The target was a non-heme iron oxygenase ferredoxin subunit from Alphaproteobacteria.

Target sequence: MPWIKTIPTSELGEEGLASAQAGNVWVALYRVDEEYYATSVVCTHGQASLADGYLEGHNIECPLHQGTFDVRTGKPTGAPCTVPVRTFRVRVEDDVILVEVGQGEV

Starting nanobody, numbered sequentially along the chain: QVQLQESGGGLVQPGGSLRLSCAASGSTISTHAMGWYRQAPGKQREPVAISFSDGSANYAEPVKGRFTISRDNAQNKVYLQMNSLKPEDTAVYYCWLLRDESGGLSWGQGTQVTVSS

Modelled complex:
């Protein structure tokens, strides 16, 4: 699958959190301890943006109902979330975050 | 079953504006992410905008600053305001709704937007 350029690492800001488009997929990007992760941007419980949430350690809290997921695995870590969120492989080249996504993937 | 009907497409000159509308039935939109994709002739379908259930939005880079997605939960509609239109915005525009967390997308039939002198 191709590696798609998204945004510079600086755009995650001090919070280490931003949304981006990786080809046809809307993703949330996370920085934790100088490592980078990606999930689908849409929370599986209430379909709010995870990029508008709160990142604490490796847990992303959805802004709507405060359910949480582990950004490394997409697994829910706190109620009311029970359905995993999709994750994507990430790498950084020249301070730009790349996400591995299939062409036409949504 | 969710059904989506787009409207508001048409022919417009470069620099003009259009407002697309998407009426949903079979589901309330208030708890769902919705958005717009477009497909130009000979090209793959590409994302345009997403409206999240909390009212926030995100946009594809080519349309940032020119397009605004909004929703009216009371009317069960999503809109796409398209300003400063360019010939490269010519496409069929599709509304979509993300079904529950494990479901796929429900799609409308599309509305044609043509930007031409």
């Amino acid at each position: 699958m191709p590696w798609i350029k998204t945004i510079p690492t600086s755009e995650l800001g001090e919070e280490g959190l931003a949304s981006a488009q990786a080809g046809n997929v809307w993703v949330a990007l996370y920085r934790v301890d100088e490592e980078y992760y990606a999930t689908s941007v849409v929370c599986t419980h209430g379909q709010a943006s995870l990029a508008d949430g709160y990142l604490e350690g490796h847990n992303i809290e959805c802004p709507l109902h405060q359910g949480t997921f582990d950004v490394r695995t997409g697994k829910p870590t706190g109620a009311p979330c029970t359905v995993p969120v999709r994750t994507f492989r990430v790498r950084v080249e020249d301070d730009v975050i790349l996400v591995e996504v299939g062409q036409g993937e949504v | 079953q969710v059904q989506l009907q787009e409207s508001g497409g048409g022919l417009v000159q470069p620099g003009g504006s259009l407002r697309l509308s998407c009426a949903a039935s079979g589901s309330t939109i208030s708890t769902h992410a919705m958005g717009w994709y477009r497909q130009a002739p000979g090209k793959q379908r590409e994302p345009v905008a997403i409206s999240f259930s909390d009212g926030s939005a995100n946009y594809a880079e080519p349309v940032k600053g020119r397009f605004t997605i909004s929703r009216d939960n009371a009317q069960n509609k999503v809109y796409l305001q398209m300003n400063s239109l360019k010939p490269e915005d010519t496409a069929v525009y599709y509304c979509w709704l993300l079904r529950d967390e494990s479901g796929g997308l429900s799609w409308g039939q599309g509305t044609q937007v043509t930007v031409s002198s």

All structures and effects on binding came from predictions of the complex, and none was measured.

The first mutant combined two binder substitutions, S56F in CDR2 and E101T in CDR3. In the parent, S56 hydrogen-bonded to target D52, and E101 lay against target T44 and V83. The pair probably impaired binding and was dropped. No reliable binding mode emerged. Losing the serine hydroxyl may have mattered, but the two substitutions could not be judged separately.

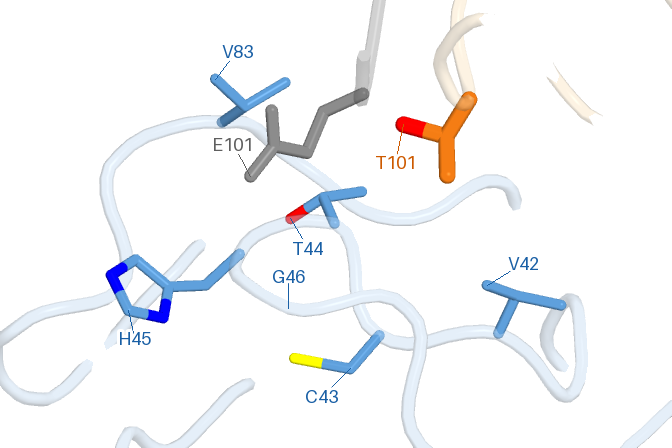
Binder E101T near target T44 and V83, with the old side chain gray, the new one orange and target residues blue. Only one of the repeated predictions is pictured each time, with dashes for its possible hydrogen bonds; only those that persist from model to model count as bonds in the text.

I50V shortened a CDR2 side chain that rested on target W26. Summary for I50V: a large predicted setback. The mutant could not be placed on the target with confidence. Valine is only one carbon smaller, which suggested that a close hydrophobic fit against the tryptophan ring mattered.

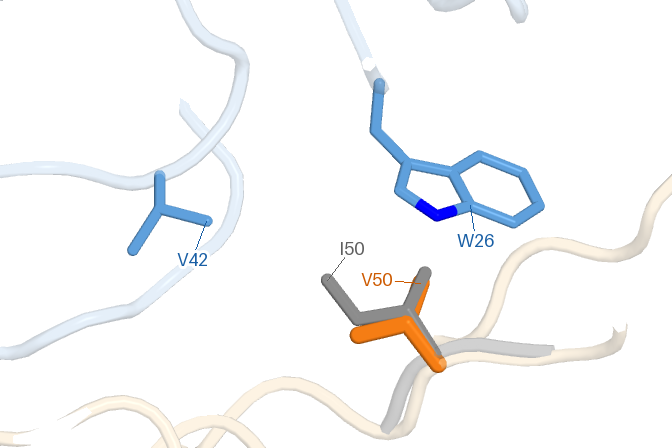
Binder I50V, overlaid on the parent's pose, with target W26 and V42.

H32Q replaced a CDR1 histidine that only grazed target Q47. The mutant's predicted affinity came out behind the parent's. Its pose was uncertain, and so faint an original contact did not explain the loss.

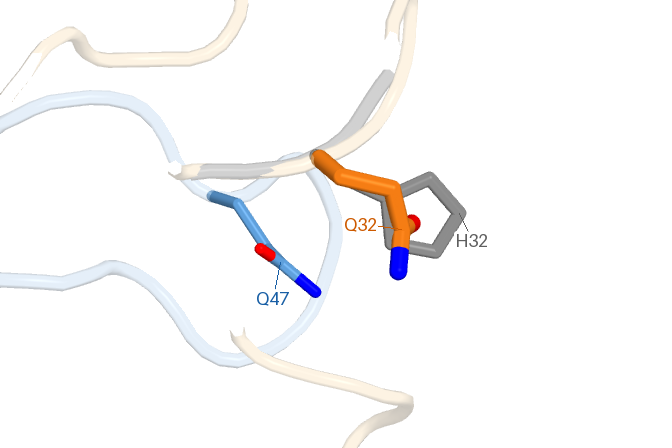
Binder H32Q beside target Q47.

I50Y put an aromatic ring where isoleucine had met target W26. It probably impaired binding severely, and no dependable complex was obtained. Taken with I50V, this pointed to a space fitted to isoleucine, which valine underfilled and tyrosine crowded.

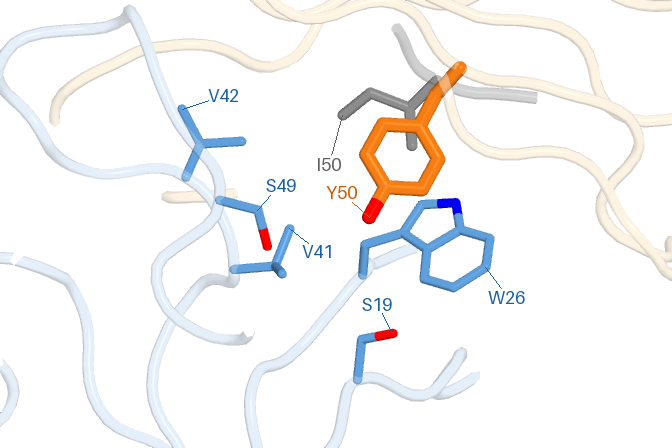
Binder I50Y with target S19, W26, V41, V42 and S49.

S53M changed a CDR2 serine that sat against target Q47 and hydrogen-bonded to the backbone of target G46, Q47 and A48. Summary for S53M: a computed setback. The binding geometry was unresolved, but methionine has no hydroxyl to offer that loop and may have been too long to fit beside it.

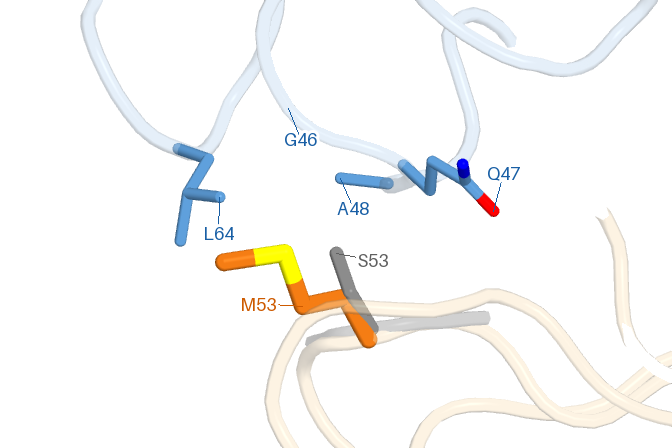
Binder S53M with target G46, Q47, A48 and L64.

The next mutant carried I50E and N58Y, both in CDR2. Each original residue touched target W26, and N58 also hydrogen-bonded to target S19. Modelled affinity fell far behind the parent's, with no trustworthy pose. Burying a carboxylate in place of isoleucine was a plausible cost, although the bulkier residue at 58 could also have contributed.

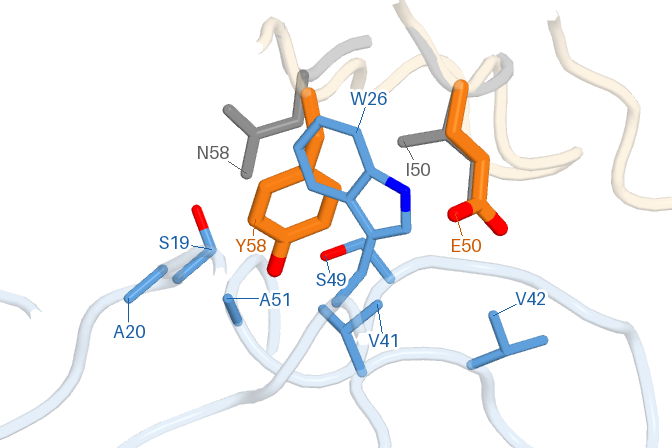
Binder I50E and N58Y, overlaid on the parent's pose, near target S19, W26 and V42.

L98G removed a CDR3 side chain that leaned on target V42 and Q47, at a position whose backbone hydrogen-bonded to Q47. It probably made no difference to binding, and the parent was kept. The backbone bond survived and binder H32 gained a hydrogen bond to target Q47, while binder D54 lost its packing against target A48. The leucine side chain thus seemed dispensable.

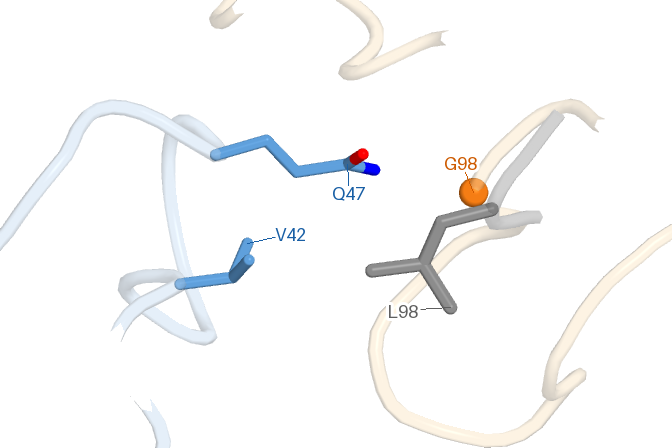
Binder L98G with target V42 and Q47.

E101R reversed the charge of the CDR3 residue lying against target T44 and V83. Summary for E101R: a neutral change in the prediction, and not adopted. Arginine only brushed V83, so neither the glutamate's charge nor its packing appeared essential.

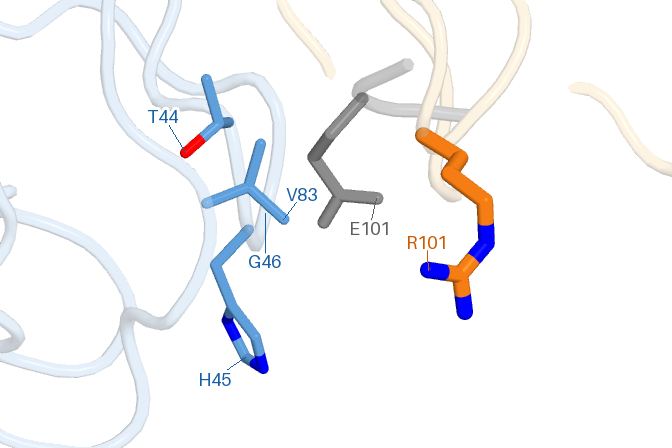
Binder E101R with target T44, H45, G46 and V83.

F52A took away the CDR2 ring that covered target V41, V42, A48 and S49. Set against the parent, expected affinity came out far behind. The nanobody had no well-defined placement, presumably because a methyl group could not cover this largely nonpolar patch.

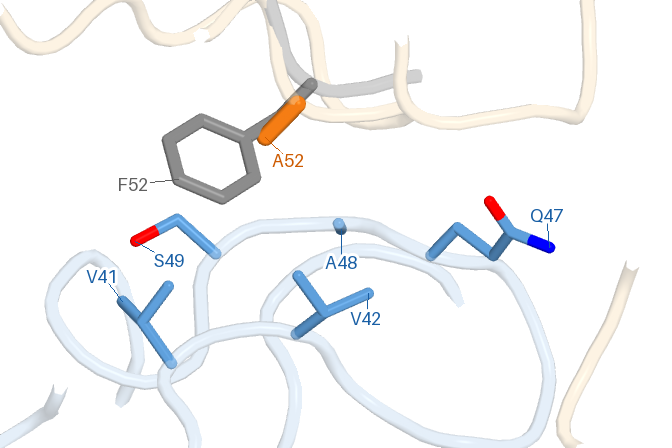
Binder F52A, overlaid on the parent's pose, with target V41, V42, A48 and S49.

Y59V in CDR2 was paired with R99K in CDR3. Y59 had skimmed target Q21 and W26, and the R99 backbone hydrogen-bonded to target Q47. Together they probably left binding unchanged, and neither was retained. The contacts stayed the same, as was reasonable for a peripheral side chain and a bond made through the main chain.

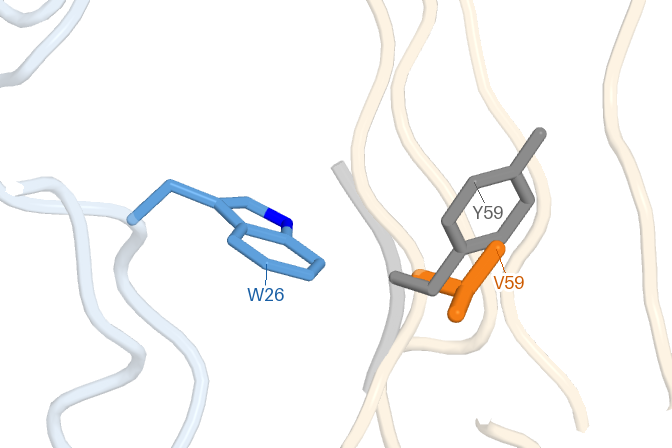
Binder Y59V beside target W26.

H32K and E101N altered the binder histidine at the fringe of target Q47 and the glutamate against target T44 and V83. Summary for the pair: a predicted setback. The modelled complex was too uncertain to read. The earlier H32Q result cast suspicion on losing the histidine, but this mutant isolated neither substitution.

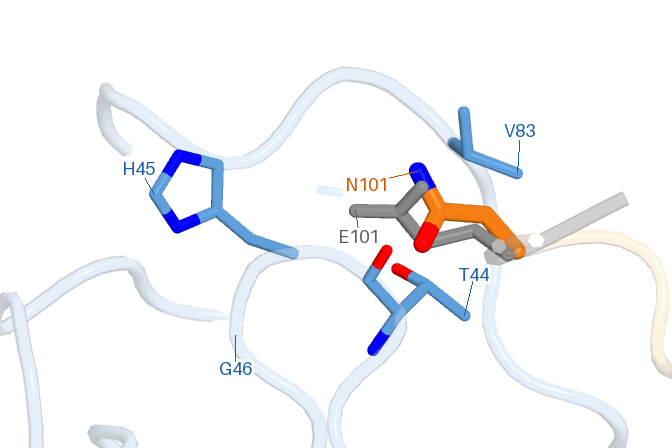
Binder E101N with target T44, H45, G46 and V83.

D54S replaced a CDR2 aspartate that contacted target A48 and lay near target D52. Predicted affinity came out far ahead of the parent's, and this mutant became the new parent. Serine made only glancing contact with target A48 and S49, so the gain most likely came from relieving repulsion between the two negatively charged aspartates.

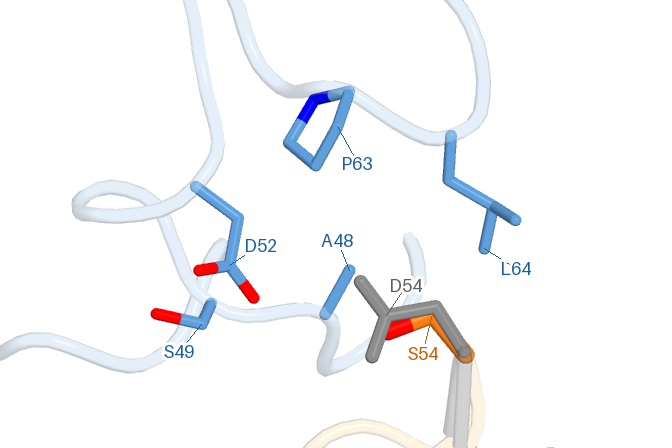
Binder D54S with target A48, S49, D52 and P63.

L105N put a polar amide in place of a CDR3 leucine that rested against target E105 and V106. It probably had no net effect on binding and was not kept. Asparagine scarcely reached V106; binder R45 lost a salt bridge to target E105, and binder W96 lost its packing on V106. New contacts may have compensated: binder W107 met target V106, binder A33 met target V42, and the R45 backbone hydrogen-bonded to target N24.

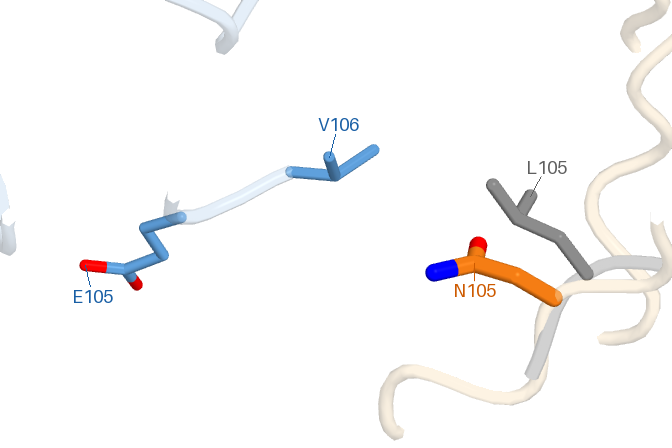
Binder L105N with target E105 and V106.

S53T and E101M were made together. In the parent, S53 hydrogen-bonded to the backbone of target G46, Q47 and A48, and E101 touched target T44. Summary for the pair: a predicted improvement, and both were carried forward. Threonine preserved the serine's hydrogen bonds while adding a methyl group, and methionine lay against target T44 and V83. Binder S54 also settled onto target A48, although binder F52 lost its packing on target V42, and binder R45 its salt bridge to target E105. Better nonpolar packing at either substituted position could have explained the gain.

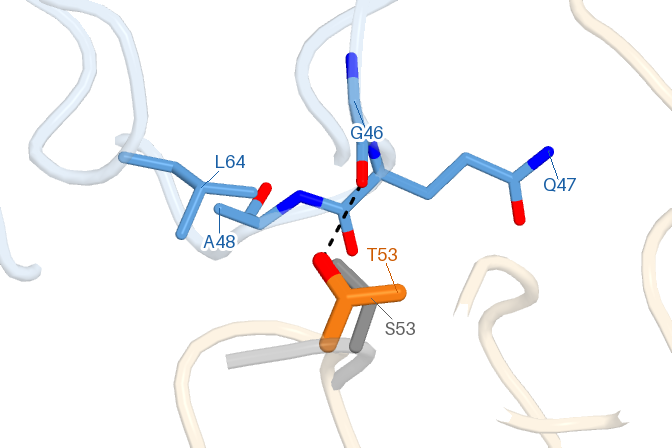
Binder S53T with target G46, Q47, A48 and L64.

S54N lengthened the binder serine that now touched target A48 and hydrogen-bonded to the backbone of target S49. Computed affinity came out ahead, making this mutant the parent. Asparagine kept both contacts, reached target P63 and added a hydrogen bond to target D52. It is close in size to the original aspartate, but its neutral amide can donate to the carboxylate that aspartate apparently repelled.

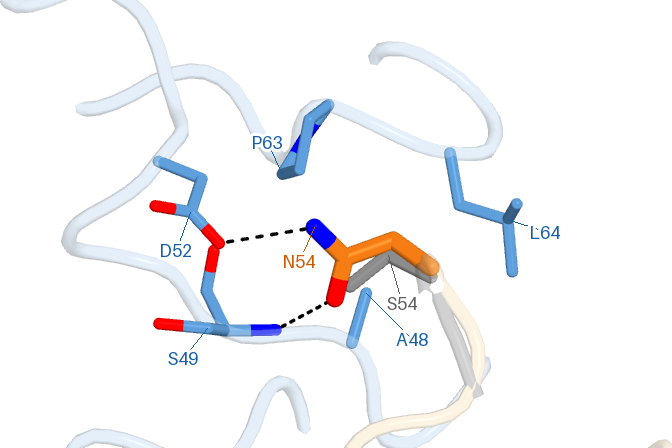
Binder S54N with target A48, S49, D52 and P63.

S56W exchanged the CDR2 serine that hydrogen-bonded to target D52 for tryptophan. It probably weakened binding greatly and was discarded. The ring lay against D52 without the hydrogen bond, likely shielding a charged group from water while giving it no polar partner in return.

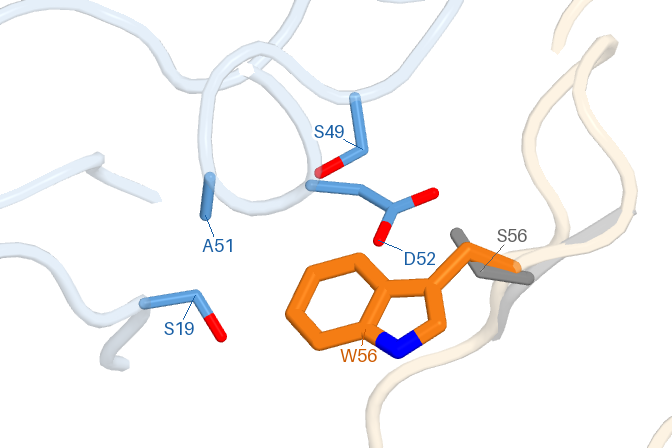
Binder S56W with target S19, S49, A51 and D52.

S56Y replaced the same serine, the partner of target D52, with tyrosine. Summary for S56Y: a large modelled setback. Tyrosine pressed against D52 without bonding to it, and binder N54 lost its own hydrogen bond to that residue. A hydroxyl at the far end of a ring seemed unable to stand in for one close to the backbone.

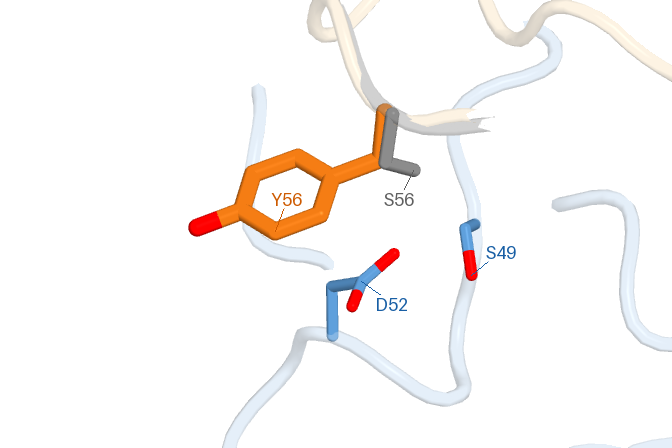
Binder S56Y with target S49 and D52.

D100Y changed a CDR3 aspartate in marginal contact with target Q47. Predicted affinity came out even with that of the parent, which was retained. Tyrosine stayed just as marginal, and although binder F52 regained contact with target V42, position 100 appeared to contribute little.

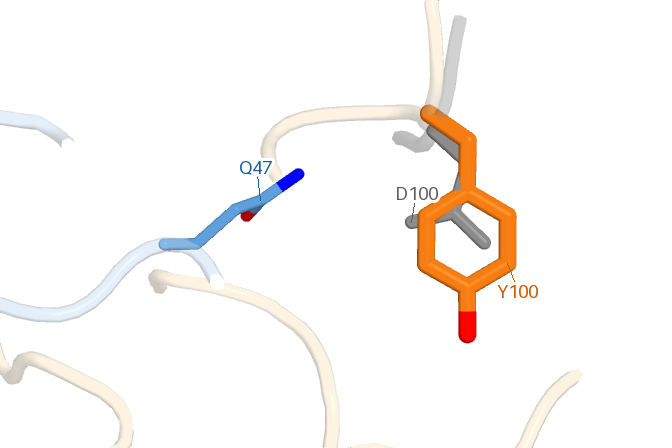
Binder D100Y beside target Q47.

The best design overall carried S53T, D54N (reached through serine) and E101M. It had a confidently modelled interface and was predicted to bind far better than the starting nanobody.

Final sequence: QVQLQESGGGLVQPGGSLRLSCAASGSTISTHAMGWYRQAPGKQREPVAISFTNGSANYAEPVKGRFTISRDNAQNKVYLQMNSLKPEDTAVYYCWLLRDMSGGLSWGQGTQVTVSS

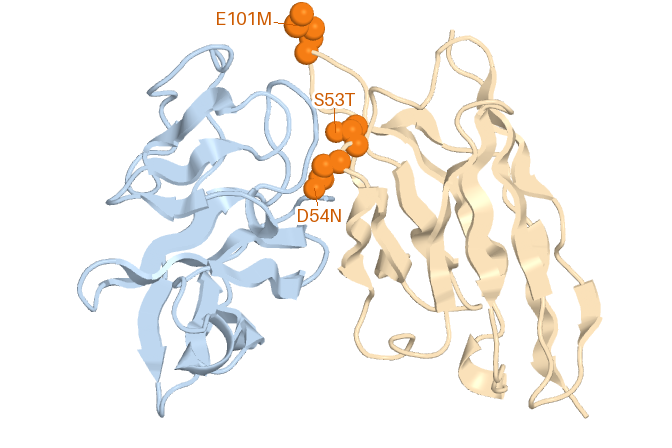
The final complex, with the target pale blue, the binder pale orange and the side chains of S53T, D54N and E101M as orange spheres.

The predictions favored an interface carried by the binder's CDR2. Its hydrophobic part called for isoleucine at 50 against target W26 and a large nonpolar side chain, here phenylalanine, at 52 over target V41, A48 and S49. Its polar part called for serine or threonine at 53 to meet the target backbone from G46 to A48, and for compact, neutral hydrogen-bond donors facing target D52: asparagine at 54 and serine at 56. Binder N58 bonded to target S19, binder Y37 to the backbone of target N24, and the binder main chain at 33 and 98 to target Q47, though none of these bonds was tested in isolation.

CDR3 side chains appeared more forgiving, with positions 98 to 101 and 105 each tolerating a substitution. Methionine at 101 was favored in combination with T53 and was never tried alone. The predictions argued against a negative charge at binder position 54, bulky aromatics at 56, a long side chain at 53, resizing I50 or trimming F52. They also favored keeping binder H32, for reasons the contacts did not reveal.